# Antibody Fv variants against a Planococcus DUF1797 protein

The target is a DUF1797 domain-containing protein from Planococcus.

Target sequence: MKLESIRTFLSTLLEYRGVRITQTFNSEDGKTLIVQCEPSTGELVIREVSSGMAWEYKTLEEAAQFIDSYLHPETPKVNA

Starting Fv, with the heavy chain (HC) and light chain (LC) each numbered sequentially: VH: EVTLKESGPALVKPTQTLTLTCTFSGFSLSTSPVLVGWIRQPPGKALEWLANIFEGDQKYYNPSLKNRLTISKDTSKNQVVLTMTNMDPVDTATYYCARYGKYDDFVWGQGTMVTVSS VL: DIQMTQSPSSLSASVGDRVTITCLASEDIEGYLAWYQQKPGKAPKLLIYAGSNLASGVPSRFSGSGSGTDYTLTISSLQPEDFATYYCQQVDVSYSTFGGGTKVEIK

All structures and binding effects here are computed predictions, and experiments could show something different.

## The light chain beside the target's loops

Trial 1 makes the replacement LC N53S in CDR-L2, and it ranks about the same as the starting design. Neither asparagine nor the shorter serine holds a steady contact with the target, which probably explains the indifference. The starting design remains the template, the best design so far on which each trial is built.

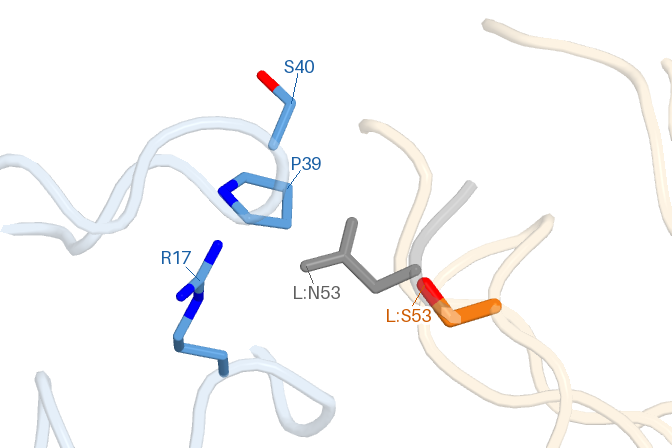
LC N53S near target R17, P39 and S40, with the old side chain in gray, the new one in orange and target residues in blue. In every panel, a dashed line is a polar contact in that particular model; the text counts only contacts that most of the models share.

In trial 2, HC P33A + LC Y32D ranks far worse. In the template, HC P33 in CDR-H1 hydrogen-bonds through its backbone to target Y16. LC Y32 in CDR-L1 lies against target G18, V19, R20 and P39 and hydrogen-bonds to the backbone of target C37. The variant cannot be placed reliably on the target, so its contacts are unknown. A short, charged aspartate is plausibly a poor cover for this loop surface, though losing the rigid proline may also matter. Neither replacement is kept.

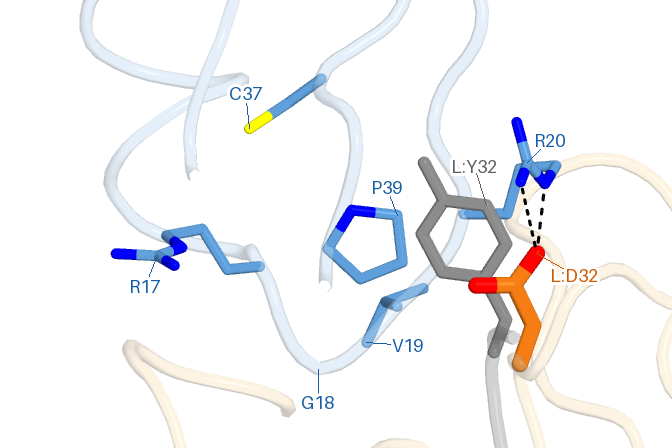
LC Y32D with target G18, V19, R20, C37 and P39.

Trial 3, LC Y32F, leaves predicted binding essentially unchanged. Phenylalanine still covers target G18, V19, R20 and P39, but it has no hydroxyl and gives up the hydrogen bond to target C37. The ring therefore seems to be the useful part of this residue. The template retains tyrosine.

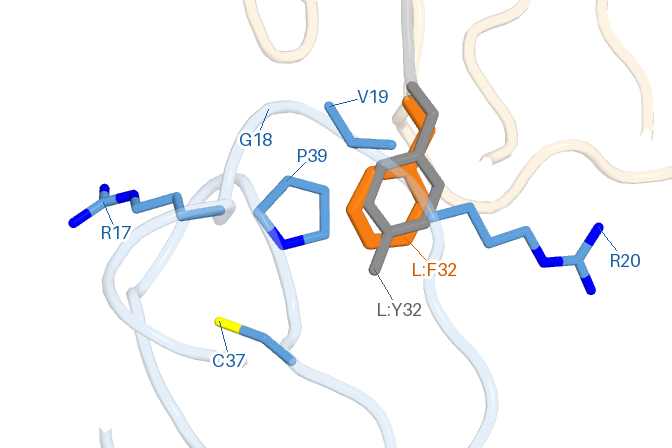
LC Y32F beside target R17 through R20, C37 and P39.

## CDR-H3 and the light chain along target E15 to I21

Trial 4 brings HC Y103G + HC F106W into CDR-H3 and is predicted to boost binding. HC Y103 only grazes target L14 and E15, whereas glycine forms a main-chain hydrogen bond with the backbone of E15, a helix residue. HC F106 rests against target V19, while the tryptophan just brushes target G18. Elsewhere, HC K102 gains contact with target Y16, and LC E30 gains a hydrogen bond to target Q36.

Glycine's small size and flexibility may let the loop settle against the helix, but the two replacements arrive together and neither can take the credit alone. Both enter the template.

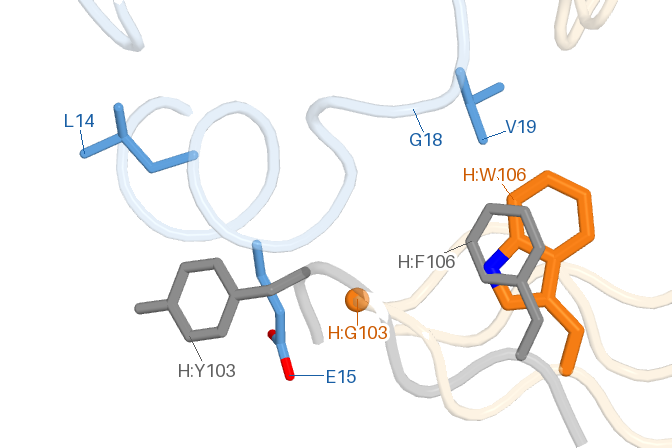
HC Y103G + HC F106W with target L14, E15, G18 and V19.

With HC W106H + LC Y32F, trial 5 ranks worse than this new template. Histidine loses the tryptophan's light touch on target G18, and LC F32 again keeps the ring contacts without the bond to target C37. More of CDR-H3 lets go as well: HC K102 loses its salt bridge to target E15 and its contact with Y16, and HC G103 loses its backbone bond to target E15. Since LC Y32F alone is neutral in trial 3, histidine is the likelier cause, perhaps because a larger ring at HC 106 supports the loop's shape. The template stands.

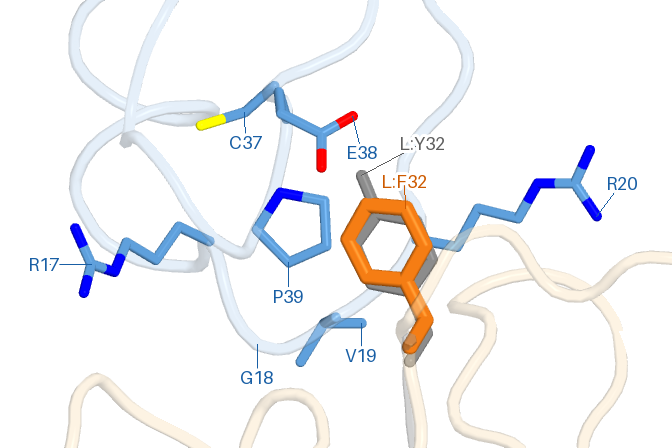
LC Y32F among target R17 through R20 and C37 through P39.

Trial 6, LC A50H + LC V91Y, is predicted to diminish binding sharply. LC A50 in CDR-L2 sits at the edge of contact with target R17, G18 and P39. LC V91 in CDR-L3 presses against target V19 and pairs its backbone with that of target R20. No dependable bound arrangement emerges for the variant. Both replacements add bulk close to the target's loop, so crowding is a reasonable guess, although it cannot be assigned to either one. Both are dropped.

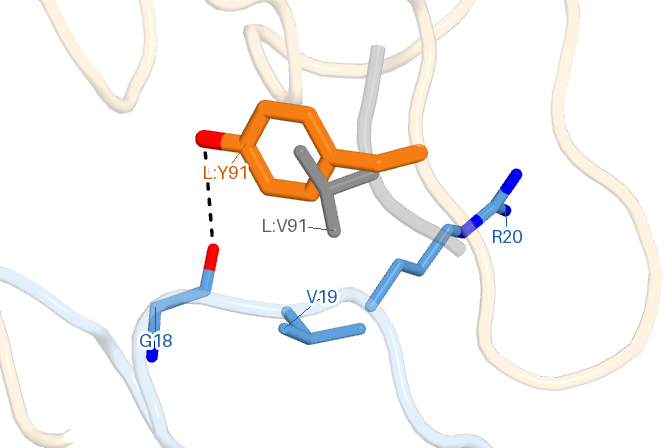
LC V91Y next to target G18, V19 and R20.

HC G101W + LC V91L, in trial 7, ranks worse. HC G101 skims target E15, Y16, G18 and V19. The tryptophan in its place leans on target Y16, while neighboring HC K102 loses its own contact with that residue. Leucine at LC 91 preserves both the contact with target V19 and the backbone bond to R20. The tryptophan may displace its neighbor or restrict a loop that needs glycine, though a poorer fit of leucine is also possible. The template is unchanged.

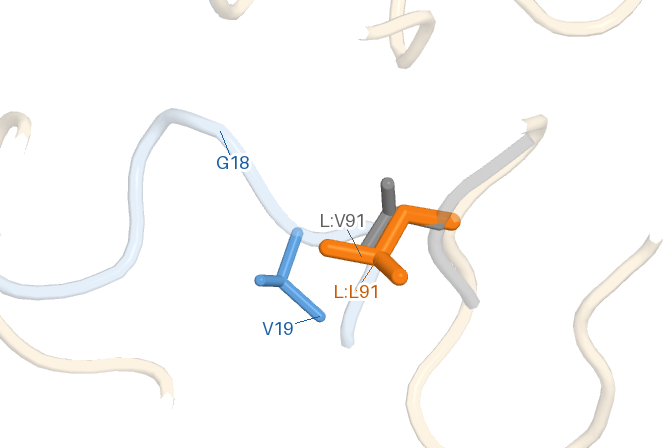
LC V91L with target G18 and V19.

Trial 8 combines HC K102W + LC V93Q and is predicted to diminish binding. The lysine lies along target E15 and Y16 and forms a salt bridge with E15; tryptophan instead sits against target R17 and G18. Glutamine at LC 93 keeps the valine's backbone bond to target R20 and its contact with I21, and adds a hydrogen bond to the backbone of target T22.

The surroundings rearrange too. HC R99 forms a salt bridge with target E15, and both it and the HC L35 backbone hydrogen-bond to target Y16. Meanwhile, the bonds from HC G103 to target E15 and from LC E30 to target Q36 disappear. The new contacts apparently do not make up for the original hold of HC K102 and G103 on the helix, and the pair is not carried forward.

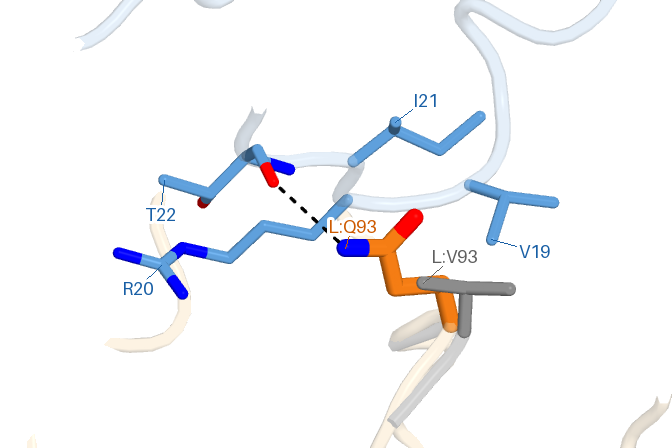
LC V93Q alongside target V19, R20, I21 and T22.

For trial 9, LC V91Y + LC D92S ranks far worse. In the template, these adjacent CDR-L3 residues grip target V19 and R20, with LC D92 lying against the arginine and forming a salt bridge to it. The variant's position on the target is too uncertain to read contacts from. LC V91Y also features in the large drop of trial 6, which suggests that tyrosine is too big here, but removing a negative charge beside target R20 could contribute. The template keeps valine and aspartate.

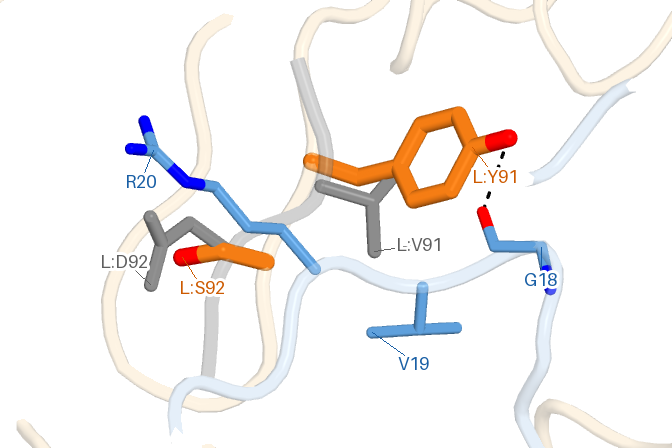
LC V91Y + LC D92S beside target G18, V19 and R20.

Trial 10 is the single CDR-H3 replacement HC Y100I, and it ranks better. Tyrosine and isoleucine both make only glancing contact with target Y16. Nearby, HC P33 comes to rest against target Y16 as HC L35 loses contact with it. These small shifts do not clearly explain the gain; a compact, branched side chain may simply suit the loop's own structure. HC I100 joins the template.

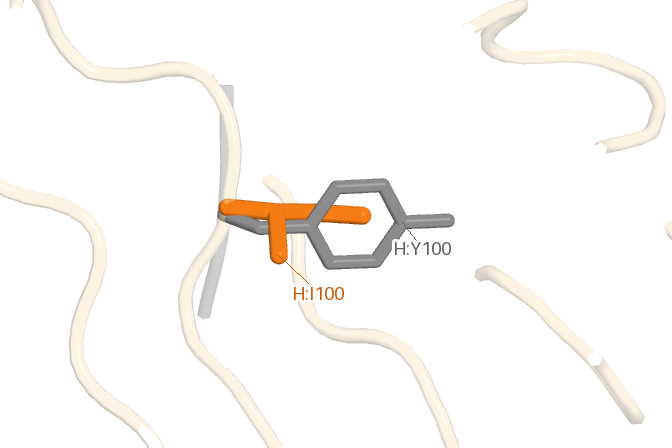
HC Y100I, with no target residue near enough to be drawn.

In trial 11, HC K102S + HC W106G is predicted to diminish binding greatly. Serine still touches target Y16 but cannot supply the lysine's salt bridge to E15. HC W106, which in this template lies against target G18, gives way to a glycine with no lasting target contact. HC P33 also stops resting on target T12 and Y16, although HC L35 regains contact with Y16. Losing the charge and the large ring together plausibly loosens CDR-H3, in line with trials 5 and 8, but their shares cannot be separated. Neither replacement is adopted.

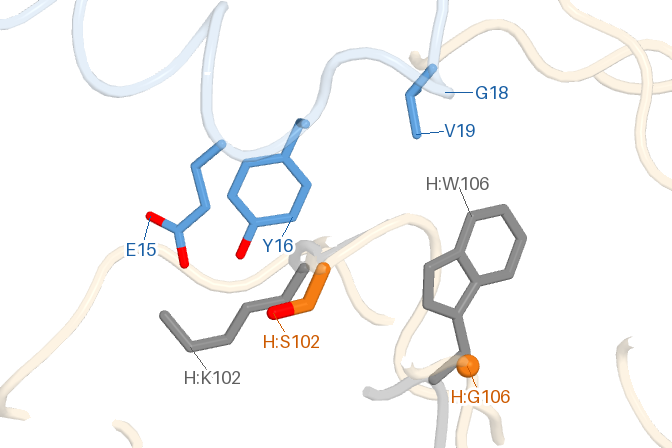
HC K102S + HC W106G with target E15, Y16, G18 and V19.

## The flanking contacts at target T12, Y16 and R20

Trial 12, HC P33S + LC E30Y, ranks worse. Serine preserves the backbone hydrogen bond to target Y16 but lacks the proline ring's contacts with target T12 and Y16. In CDR-L1, tyrosine lies against target R20 where glutamate forms a salt bridge. A new hydrogen bond from HC E55 to target T12 and a contact between LC Y32 and target G18 do not rescue the variant. The cost may come from the lost charge pair, the lost proline contacts or both, and the template stays as it is.

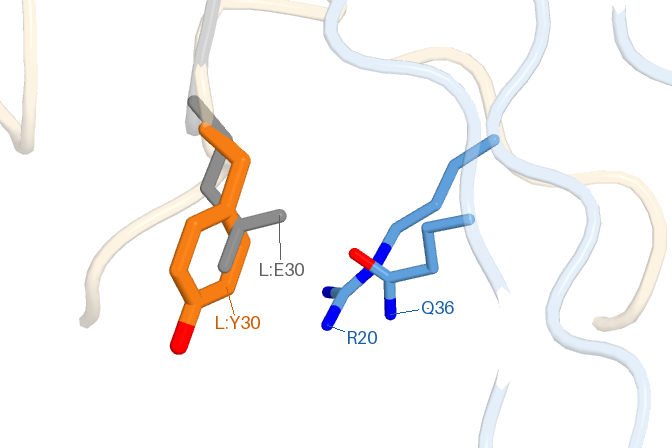
LC E30Y near target R20 and Q36.

HC F54D + LC Y49H follows in trial 13 and ranks far worse. HC F54 in CDR-H2 nestles against target Y16 and I21, whereas aspartate finds no stable partner. At LC 49, a framework position, both side chains only brush target G18. HC P33 no longer lies against target T12 and Y16, and HC L35 leaves target V19, which HC I100 now touches. Because the contact at LC 49 hardly changes, the likelier cause is a charged group replacing a ring on a hydrophobic patch. The pair is set aside.

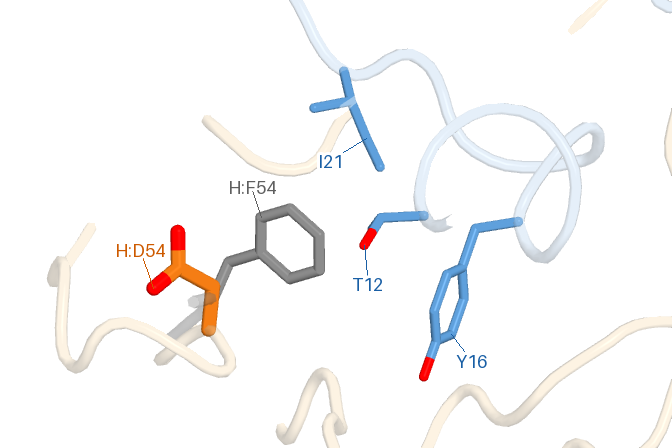
HC F54D with target T12, Y16 and I21.

## CDR-L1 and CDR-L2 around target R17

Trial 14 applies LC Y32F to the current template, and the two rank about level. Tyrosine here contacts target V19, R20 and P39 and bonds to the C37 backbone. Phenylalanine loses that bond but extends its contacts to target R17 and G18, in what appears to be an even trade. The template keeps LC Y32.

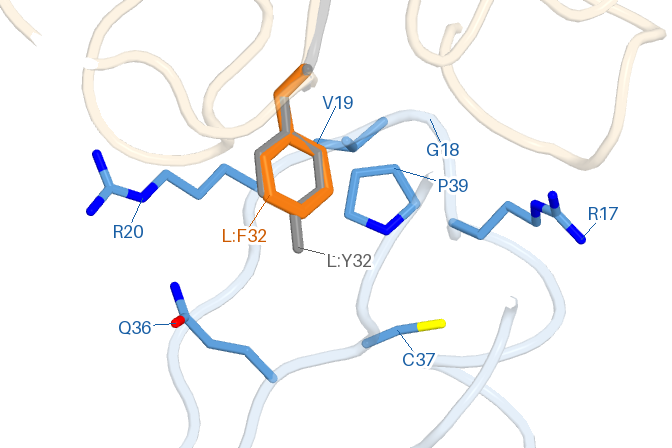
LC Y32F with target R17 through R20, Q36, C37 and P39.

Trial 15 pairs LC Y32F + LC N53S and is predicted to boost binding. Phenylalanine makes the same trade as in trial 14. At LC 53, asparagine scarcely reaches target R17 and P39, while serine hydrogen-bonds to R17. Serine is the only difference from trial 14, so its new bond is a plausible source of the gain. Yet LC N53S makes no steady contact and no difference in trial 1, so its value seems to depend on LC F32, the intervening HC replacements or both. The pair is kept.

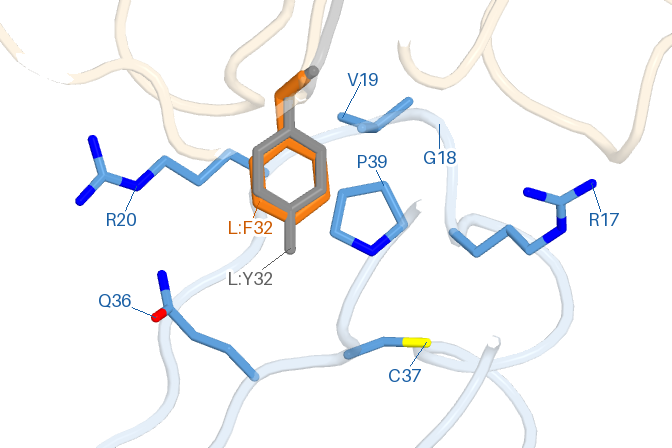
LC Y32F shown against target R17, G18, V19, R20 and P39.

## The interface as a whole

The design from trial 15 is the best overall. It carries HC Y100I + HC Y103G + HC F106W + LC Y32F + LC N53S, ranks far better than the starting design, and has a confidently predicted interface.

Its sequence: VH: EVTLKESGPALVKPTQTLTLTCTFSGFSLSTSPVLVGWIRQPPGKALEWLANIFEGDQKYYNPSLKNRLTISKDTSKNQVVLTMTNMDPVDTATYYCARIGKGDDWVWGQGTMVTVSS VL: DIQMTQSPSSLSASVGDRVTITCLASEDIEGFLAWYQQKPGKAPKLLIYAGSSLASGVPSRFSGSGSGTDYTLTISSLQPEDFATYYCQQVDVSYSTFGGGTKVEIK

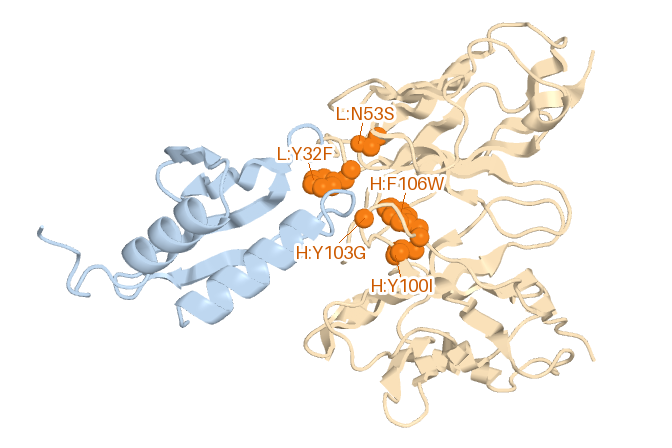
The whole final complex, with the target in pale blue, the binder in pale orange and side chains that differ from the start as orange spheres.

The predictions favor a binder that follows the target from helical E15 through the loop from Y16 to I21, with complementary charges at both ends: HC K102 for target E15, and acidic LC E30 and D92 around target R20. Backbone hydrogen bonds reinforce the same sites, from HC G103 to target E15 and from LC V91 and V93 to target R20.

Around these anchors, they favor nonpolar cover: an aromatic ring at HC 54 against target Y16 and I21, proline at HC 33 beside target T12, and aliphatic HC L35 and LC V91 on target V19. Either tyrosine or phenylalanine serves at LC 32, and the best combination has phenylalanine with LC S53 reaching target R17. Within CDR-H3, the preferred set is HC I100, G101, G103 and W106, which may matter as much for loop shape as for direct contact.

The predictions disfavor variants that put aspartate in place of the rings at HC 54 or LC 32, add bulk at LC 50, LC 91 or HC 101, shrink HC W106, or remove the charged partners of target E15 and R20. These cautions all come from paired replacements, so the cost of each one alone remains an inference.